# A minibinder against an archaeal GRAM domain-containing protein

A tryptophan in a target loop was the landmark of this site, lying between a greasy amino-terminal tail and a stretch of strands bordered by arginines and lysines. The target was a GRAM domain-containing protein from a Candidatus Lokiarchaeota archaeon, possibly a single domain of it, and the binder was an 80-residue, three-helix design. All structures and outcomes here were computed, and none was measured.

Target sequence: MVKLFGKKIRRILEKFNEGDIILVSKWANFFGQKSKGSKQVRGNGVLVLTKEELFFQMFLPKRILKVSINDIIDVKKESHHLRKTKYIDLLKVEFIIENGEEDSVAWWVKKLEDWITKIDVLIK

Starting binder: SPEAEEAEDEEPEEMFMGIMAGQVLIYQNGLGGAQREIAREVIEVWEALIARVAKRDQELAEELEIFKEIFLDDLERLEQ

Backbone model:
């Protein structure tokens, strides 16, 4: 078994009490945040769901995104076309930012339906 | 040996760090002259990394293949 970034992932997860974690994706791929515009770096990081927040930390550059569960207004699957006939499904989360405007963020995650189900339960 | 596993696979980790660094430059700057050579090099490292990982962890190699395909799609978008 290959352990890419095992120490870095462990260090990130140490920010949380294990009992508070509902879901973890150790290799989420960040597709962008609508409010951040067009020149965004896509990349891998750790996505964590707790009852309080959806937390993402990118490996490089080190960036942290936190979305309070109370600010999430919808979660859905978004089909994304890659080159040729290839498609992937993304986790899309819609939320309210501090100024009251709507924002959205998307990731590729393993076990996407689990993420959608668990977030949906928390926001209803 | 157990210590080799605990130290993580340094060469694949270094390859992935190089990939991420190269991709950051391309996402931030687009595909101007120098960035096209960086993009070619990133793709070569992706292919080498996936091949090495596939020998020991096929599930991770399949995930890495997805990440490479995302980058290839982004390169096509950036060409426009």
């Amino acid at each position: 078994m290959v352990k890419l970034f095992g120490k870095k992932i462990r260090r990130i997860l140490e920010k949380f009490n294990e009992g508070d974690i509902i879901l973890v994706s150790k290799w989420a791929n960040f597709f962008g945040q609508k409010s951040k515009g067009s020149k965004q770096v896509r990349g891998n990081g750790v996505l964590v769901l707790t009852k309080e927040e959806l937390f993402f930390q990118m490996f490089l550059p080190k960036r942290i995104l936190k979305v309070s569960i109370n600010d999430i207004i919808d979660v859905k699957k978004e089909s994304h076309h890659l080159r040729k006939t290839k498609y992937i499904d993304l986790l899309k989360v819609e939320f309210i930012i501090e100024n009251g405007e709507e924002d959205s963020v998307a990731w590729w995650v393993k076990k996407l339906e689990d993420w959608i189900t668990k977030i949906d339960v928390l926001i209803k | 040996s157990p210590e080799a596993e605990e130290a993580e696979d340094e060469e694949p980790e270094e390859m992935f760090m190089g990939i991420m660094a190269g991709q950051v430059l391309i996402y931030q700057n687009g595909l101007g002259g120098a960035q096209r050579e960086i993009a070619r090099e990133v793709i070569e490292v992706w292919e080498a990394l996936i091949a090495r990982v596939a020998k020991r962890d096929q599930e991770l190699a399949e995930e890495l293949e997805i990440f490479k395909e995302i980058f290839l799609d982004d390169l096509e978008r950036l060409e426009q």

In the starting model, the binder's helix 1 lay along the target's Phe5, Trp27, Leu60 and Val41. Helix 3 ran from the target's tail across Trp27 and Trp108 to Arg83. Each candidate was built on the best design so far, called the reference, and compared with it. The starting binder was the first reference.

## Helix 3 and the face around the target's Trp27

For F67N/D73I, predicted binding moved sharply downward. The binder's Phe67 had nestled against the target's Trp27, Asn29, Asn44 and Trp108. Asn67 hydrogen-bonded to the asparagines but left both tryptophans. Binder Ile73 still met the target's Leu82 and Arg83, without the hydrogen bond Asp73 had made to the Arg83 backbone, and neighboring binder residues also let go of Arg83. Losing nonpolar cover over the tryptophans was a plausible cause, though the replacements were not separated.

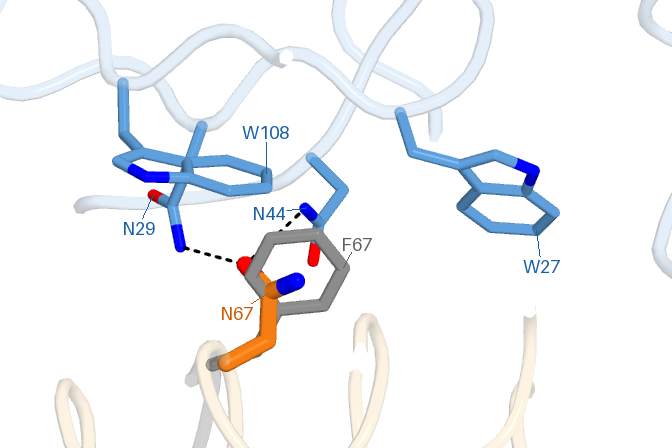
F67N beside the target's Trp27, Asn29, Asn44 and Trp108, with the old side chain gray, the new one orange and target residues blue. Each close-up shows one of several predicted models, with close polar atoms joined by dashes; the description keeps to bonds found in a majority of the models.

The predicted outcome for F67L/D74Y, against the unchanged reference, was a wash. The binder's Leu67 kept the target's Asn29, Asn44 and Trp108 but missed Trp27, which the binder's Leu60 now touched. Binder Tyr74 rested against the target's Arg42 without the former salt bridge, and the binder's Arg77 no longer sat near that like charge. A smaller hydrophobic residue at 67 thus seemed tolerable, although gains and losses may have canceled.

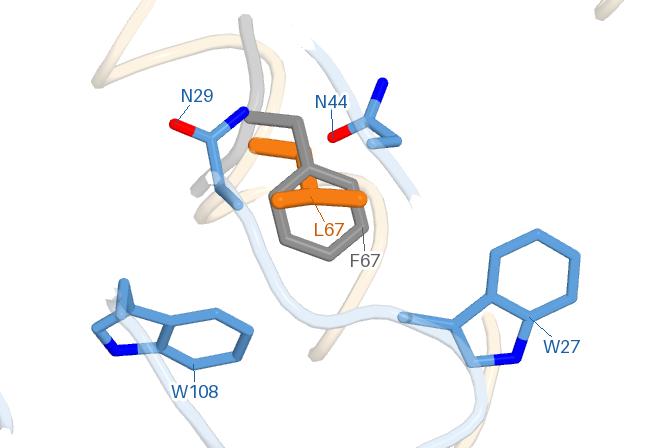
F67L with the target's Trp27, Asn29, Asn44 and Trp108.

When L60F was applied, modelled binding went up, and this candidate became the reference. The binder's Leu60 had touched the target's Val2 and Leu4, whereas Phe60 bridged Leu4 and Trp27. A broad aromatic ring probably filled the space between tail and tryptophan better than leucine could. As the only replacement, it could take the credit.

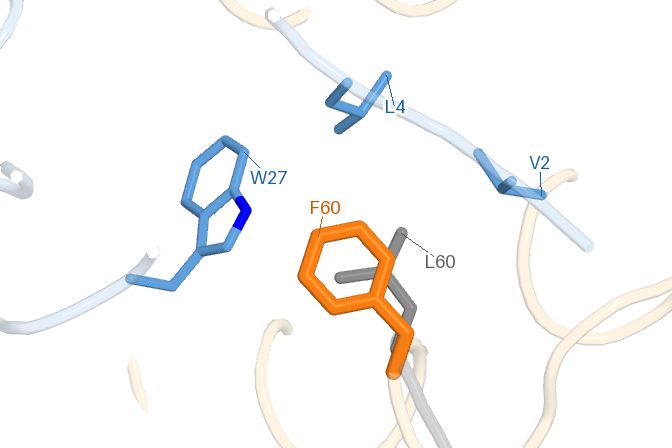
L60F among the target's Val2, Leu4 and Trp27.

## Helices 1 and 2 of the binder

With P12A/A21K, the binder was predicted to rank above the reference, and both replacements were carried forward alongside L60F. Binder position 12 only grazed the target's Leu4, before and after. Binder Lys21 lay against the target's Leu60, which alanine had scarcely reached. The binder's Asp9 also settled against the target's Val2 and Lys3, hydrogen-bonding to the Lys3 backbone, while binder Phe16 left target Asn44. Removing a proline may have regularized helix 1, and lysine's long hydrocarbon stem can cover a leucine, but neither effect was isolated.

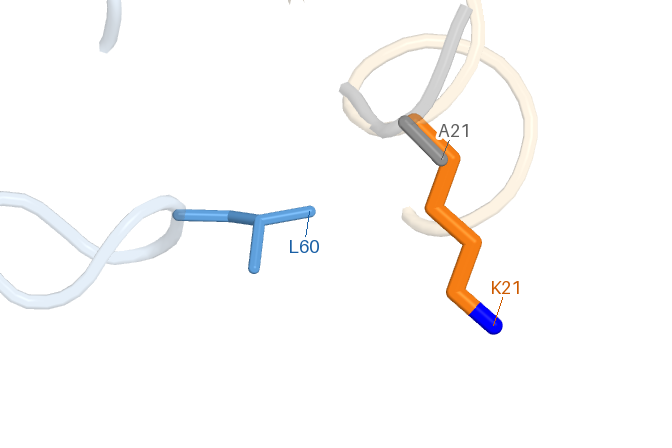
A21K next to the target's Leu60.

With F16M in place, predicted binding was about the same as for the new reference. The binder's Met16 retained the phenylalanine's contacts with the target's Phe5 and Trp27 and added Leu4. A flexible hydrophobic chain apparently served as well as a ring, and Phe16 stayed.

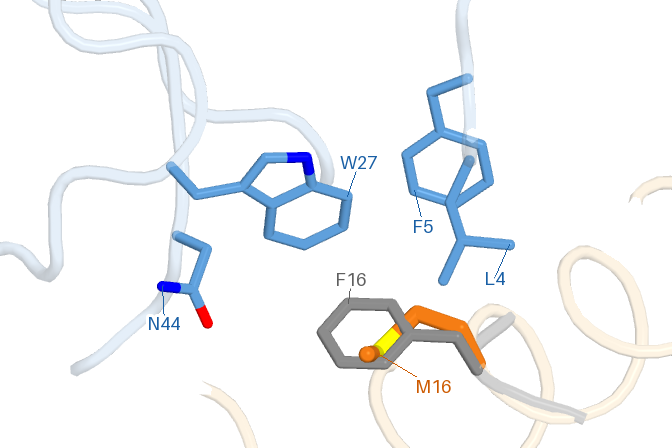
F16M with the target's Leu4, Phe5, Trp27 and Asn44.

A34G left the design an equally good binder in the prediction. This position in the binder's helix 2 had no lasting contact with the target as either residue, so the interface had little to gain or lose.

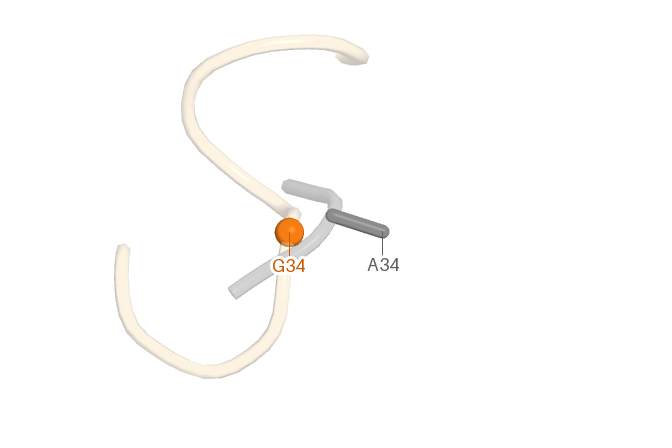
A34G, with no target residue near enough to be drawn.

For F16M/E69D, computed binding moved in neither direction. The binder's Met16 again added the target's Leu4 to Phe5 and Trp27. Over on helix 3, Asp69 preserved the salt bridges Glu69 had made with the target's Arg83 and Lys86, so the shorter acid evidently still reached them. Neither replacement was kept.

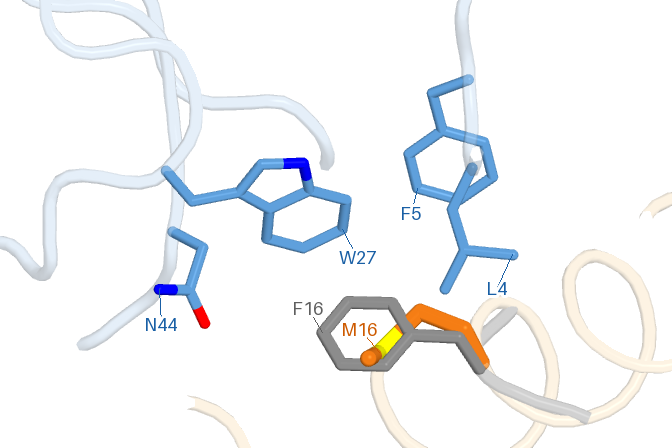
F16M, from the paired candidate, with the target's Leu4, Phe5, Trp27 and Asn44.

## The target's Arg83 edge and amino-terminal tail

The predicted result of D73G was a draw with the reference. Binder Gly73 only brushed the target's Leu82 and Arg83 and lost the aspartate's hydrogen bond to the Arg83 backbone. The binder's Arg77 found the backbone of target Leu82, perhaps compensating. This pointed toward position 67 as the source of the large F67N/D73I loss, although a bulky isoleucine at 73 could have done harm that glycine did not.

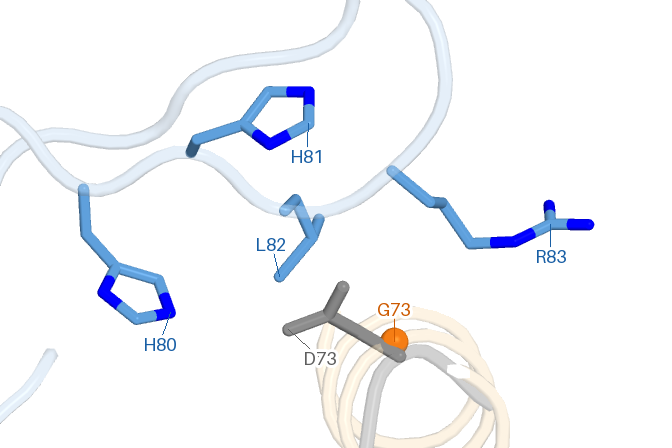
D73G near the target's His80, His81, Leu82 and Arg83.

When D57S/F60L was introduced, expected binding went down, and the reference stood. The binder's loop residue Asp57 had lain against the target's Met1 and Val2 and hydrogen-bonded to the Val2 backbone, while Ser57 merely skimmed Val2. Binder Phe60, which in this reference spanned the target's Val2, Leu4 and Trp27, lost Trp27 on reverting to leucine. That agreed with the earlier gain from L60F, but the share owed to D57S remained unknown.

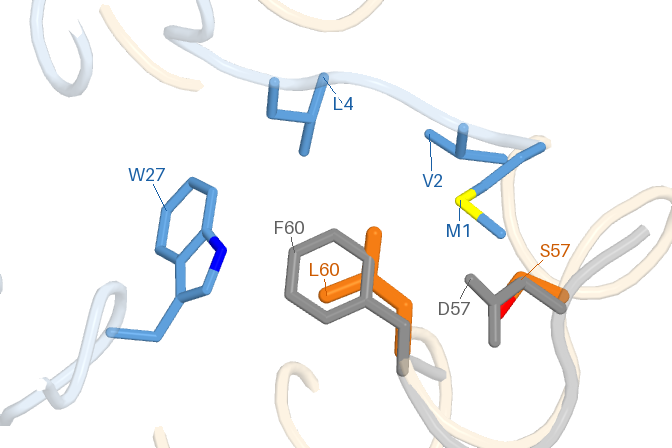
D57S/F60L with the target's Met1, Val2, Leu4 and Trp27.

With L72V/D73G, the binder likely ranked alongside the reference in the model. Binder Val72 touched the target's Arg83 as leucine had. Gly73 again gave up its backbone hydrogen bond, and the binder's Arg77 again bonded to the backbone of target Leu82. This edge seemed to accept smaller side chains without rewarding them.

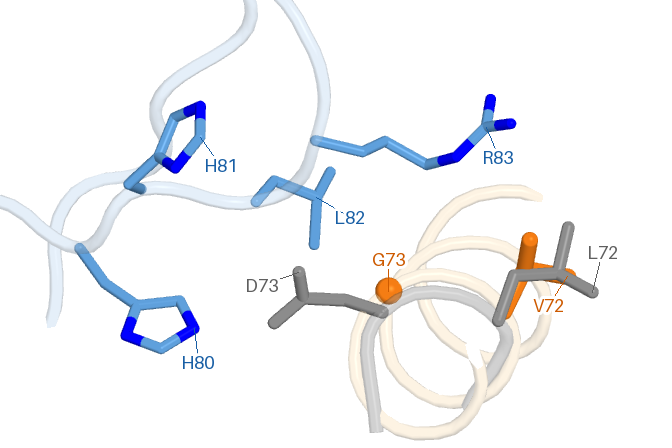
L72V/D73G beside the target's His80, His81, Leu82 and Arg83.

With E76M present, modelled binding roughly matched that of the reference. The binder's Met76 stayed against the target's Arg83 but could not form the glutamate's salt bridge. Ion pairs at an interface edge compete with water, which may explain why this one was dispensable.

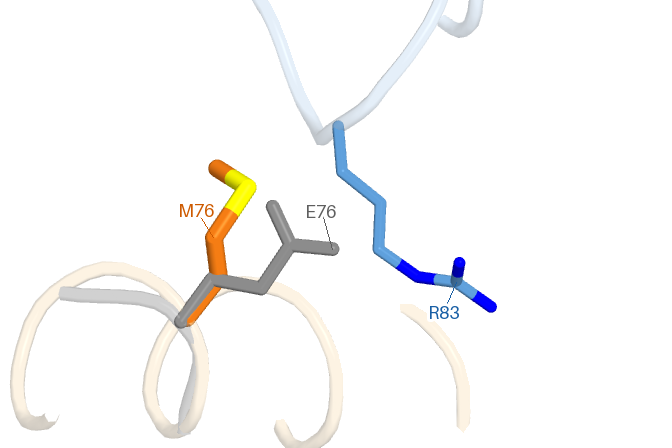
E76M against the target's Arg83.

E13V made the design a weaker binder in the prediction and was dropped. The binder's Glu13 had both contacted the target's Phe5 and hydrogen-bonded to its backbone. Val13 touched Leu4 as well as Phe5, but its side chain could not make that bond. Elsewhere, binder Val24 lost the target's Leu60 and binder Phe16 regained Asn44, hinting that helix 1 had shifted. The lost bond, or valine's poorer fit to a helix, may have outweighed the added nonpolar contact.

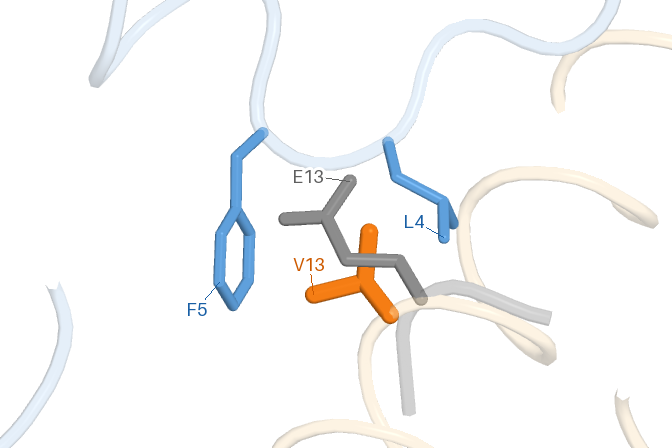
E13V with the target's Leu4 and Phe5.

## The binder's first loop and the helices on either side of the site

For G32K, predicted binding showed no clear movement. Neither glycine nor lysine in this binder loop held a contact with the target, so the added charge had no partner there.

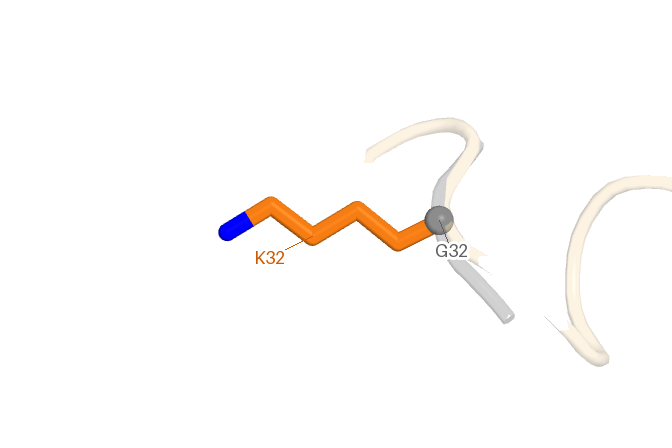
G32K, with no target residue within drawing range.

The computed outcome for E59D/E76P was level with the reference. Binder Asp59 lost the salt bridge Glu59 had made to the target's Lys110, and binder Pro76 lost touch with target Arg83. The binder's Glu63 also paired with Lys110 in the reference, which may have made Glu59 redundant. Proline usually disrupts a helix, but so near the chain's end it perhaps mattered little.

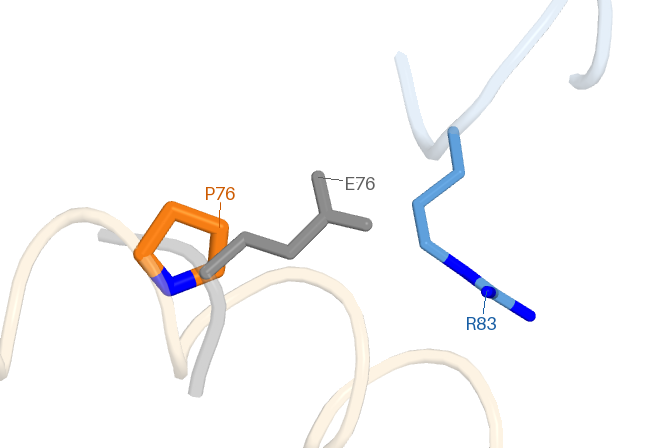
E76P near the target's Arg83.

When E8D was applied, predicted binding stayed flat. The binder's Glu8 had hydrogen-bonded to the backbone of the target's Gly6 and Lys7 in the starting model, but had no persistent contact in the current reference. Asp8 had none either.

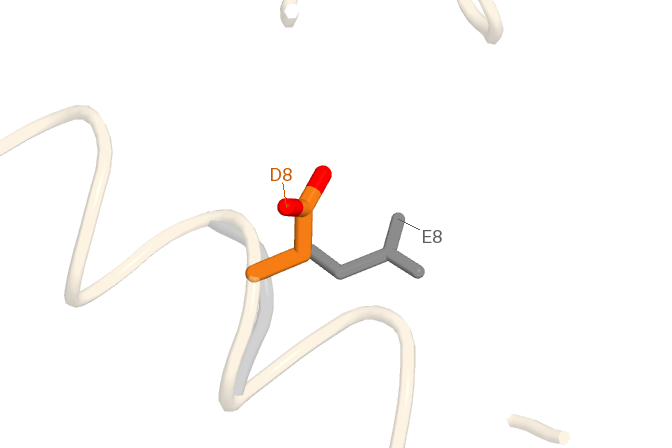
E8D, with no target residue close enough to be shown.

With E76A, the binder was expected to rank about even with the reference. Binder Ala76 still touched the target's Arg83, without a salt bridge. Together with methionine and proline, it suggested that this position needed neither charge nor length.

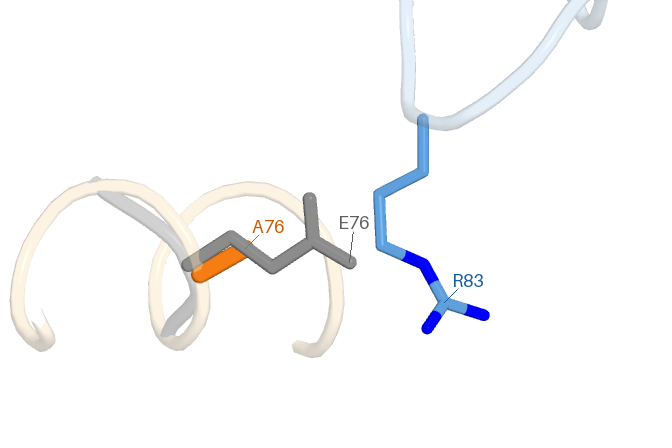
E76A beside the target's Arg83.

With A12L/E69T in place, predicted binding was much like that of the reference. The binder's Leu12 made only glancing contact with the target's Val2 and Leu4, despite its added bulk. Binder Thr69 gave up the salt bridges to the target's Arg83 and Lys86 and only skirted those residues and Leu82. Unless the replacements offset each other, these ion pairs also contributed little, and the reference was retained.

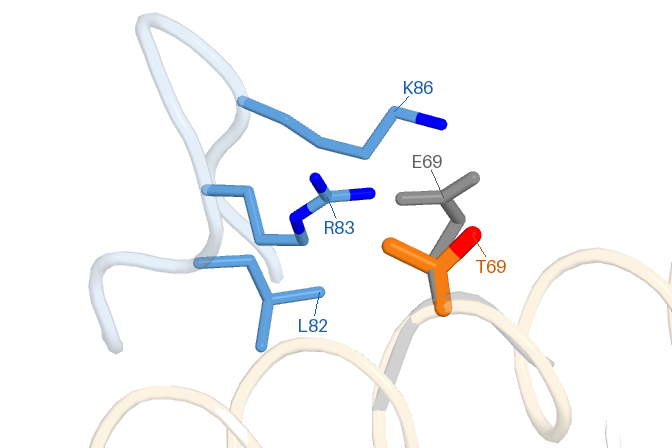
E69T with the target's Leu82, Arg83 and Lys86.

## What the target favored

The best design overall carried P12A/A21K/L60F. It was predicted to bind far better than the starting binder, with a confidently modelled interface.

Final binder: SPEAEEAEDEEAEEMFMGIMKGQVLIYQNGLGGAQREIAREVIEVWEALIARVAKRDQEFAEELEIFKEIFLDDLERLEQ

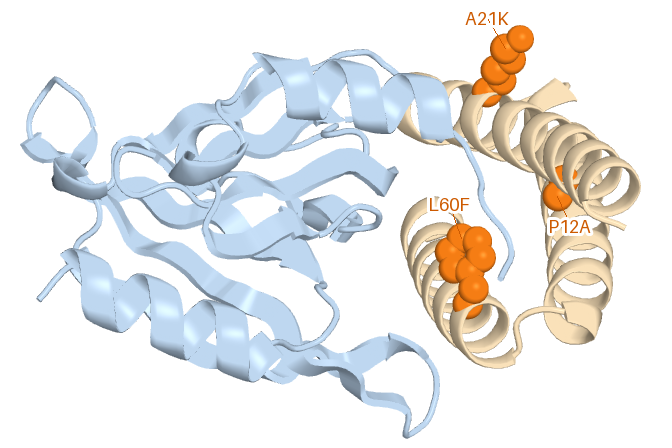
The whole final complex, with the target pale blue, the binder pale orange and the side chains that differ from the start as orange spheres.

The predictions favored hydrophobic cover around the target's Trp27. Phenylalanine at binder position 60, joining that tryptophan to Val2 and Leu4, was the best-supported choice. Position 67 appeared to need a nonpolar side chain, phenylalanine or possibly leucine, and position 16 accepted phenylalanine or methionine. The binder's Met17, Met20, Ile66 and Ile70 extended this surface over the target's Phe5, Phe59, Trp108 and Phe31, but were never varied.

Along the target's tail, the models favored acidic side chains that could hydrogen-bond to its backbone. The evidence was most direct for the binder's Glu13, less so for Asp57, and only structural for Asp9. Ala12 and Lys21 were favored as a pair, with the lysine covering the target's Leu60.

Binder positions 59, 69, 72 and 76, facing the target's Lys110, Lys86 and Arg83, tolerated the replacements tried, as did positions 8, 32 and 34. Position 73 accepted glycine. The predictions argued against valine at 13, against serine at 57 combined with leucine at 60, and most strongly against asparagine at 67 combined with isoleucine at 73.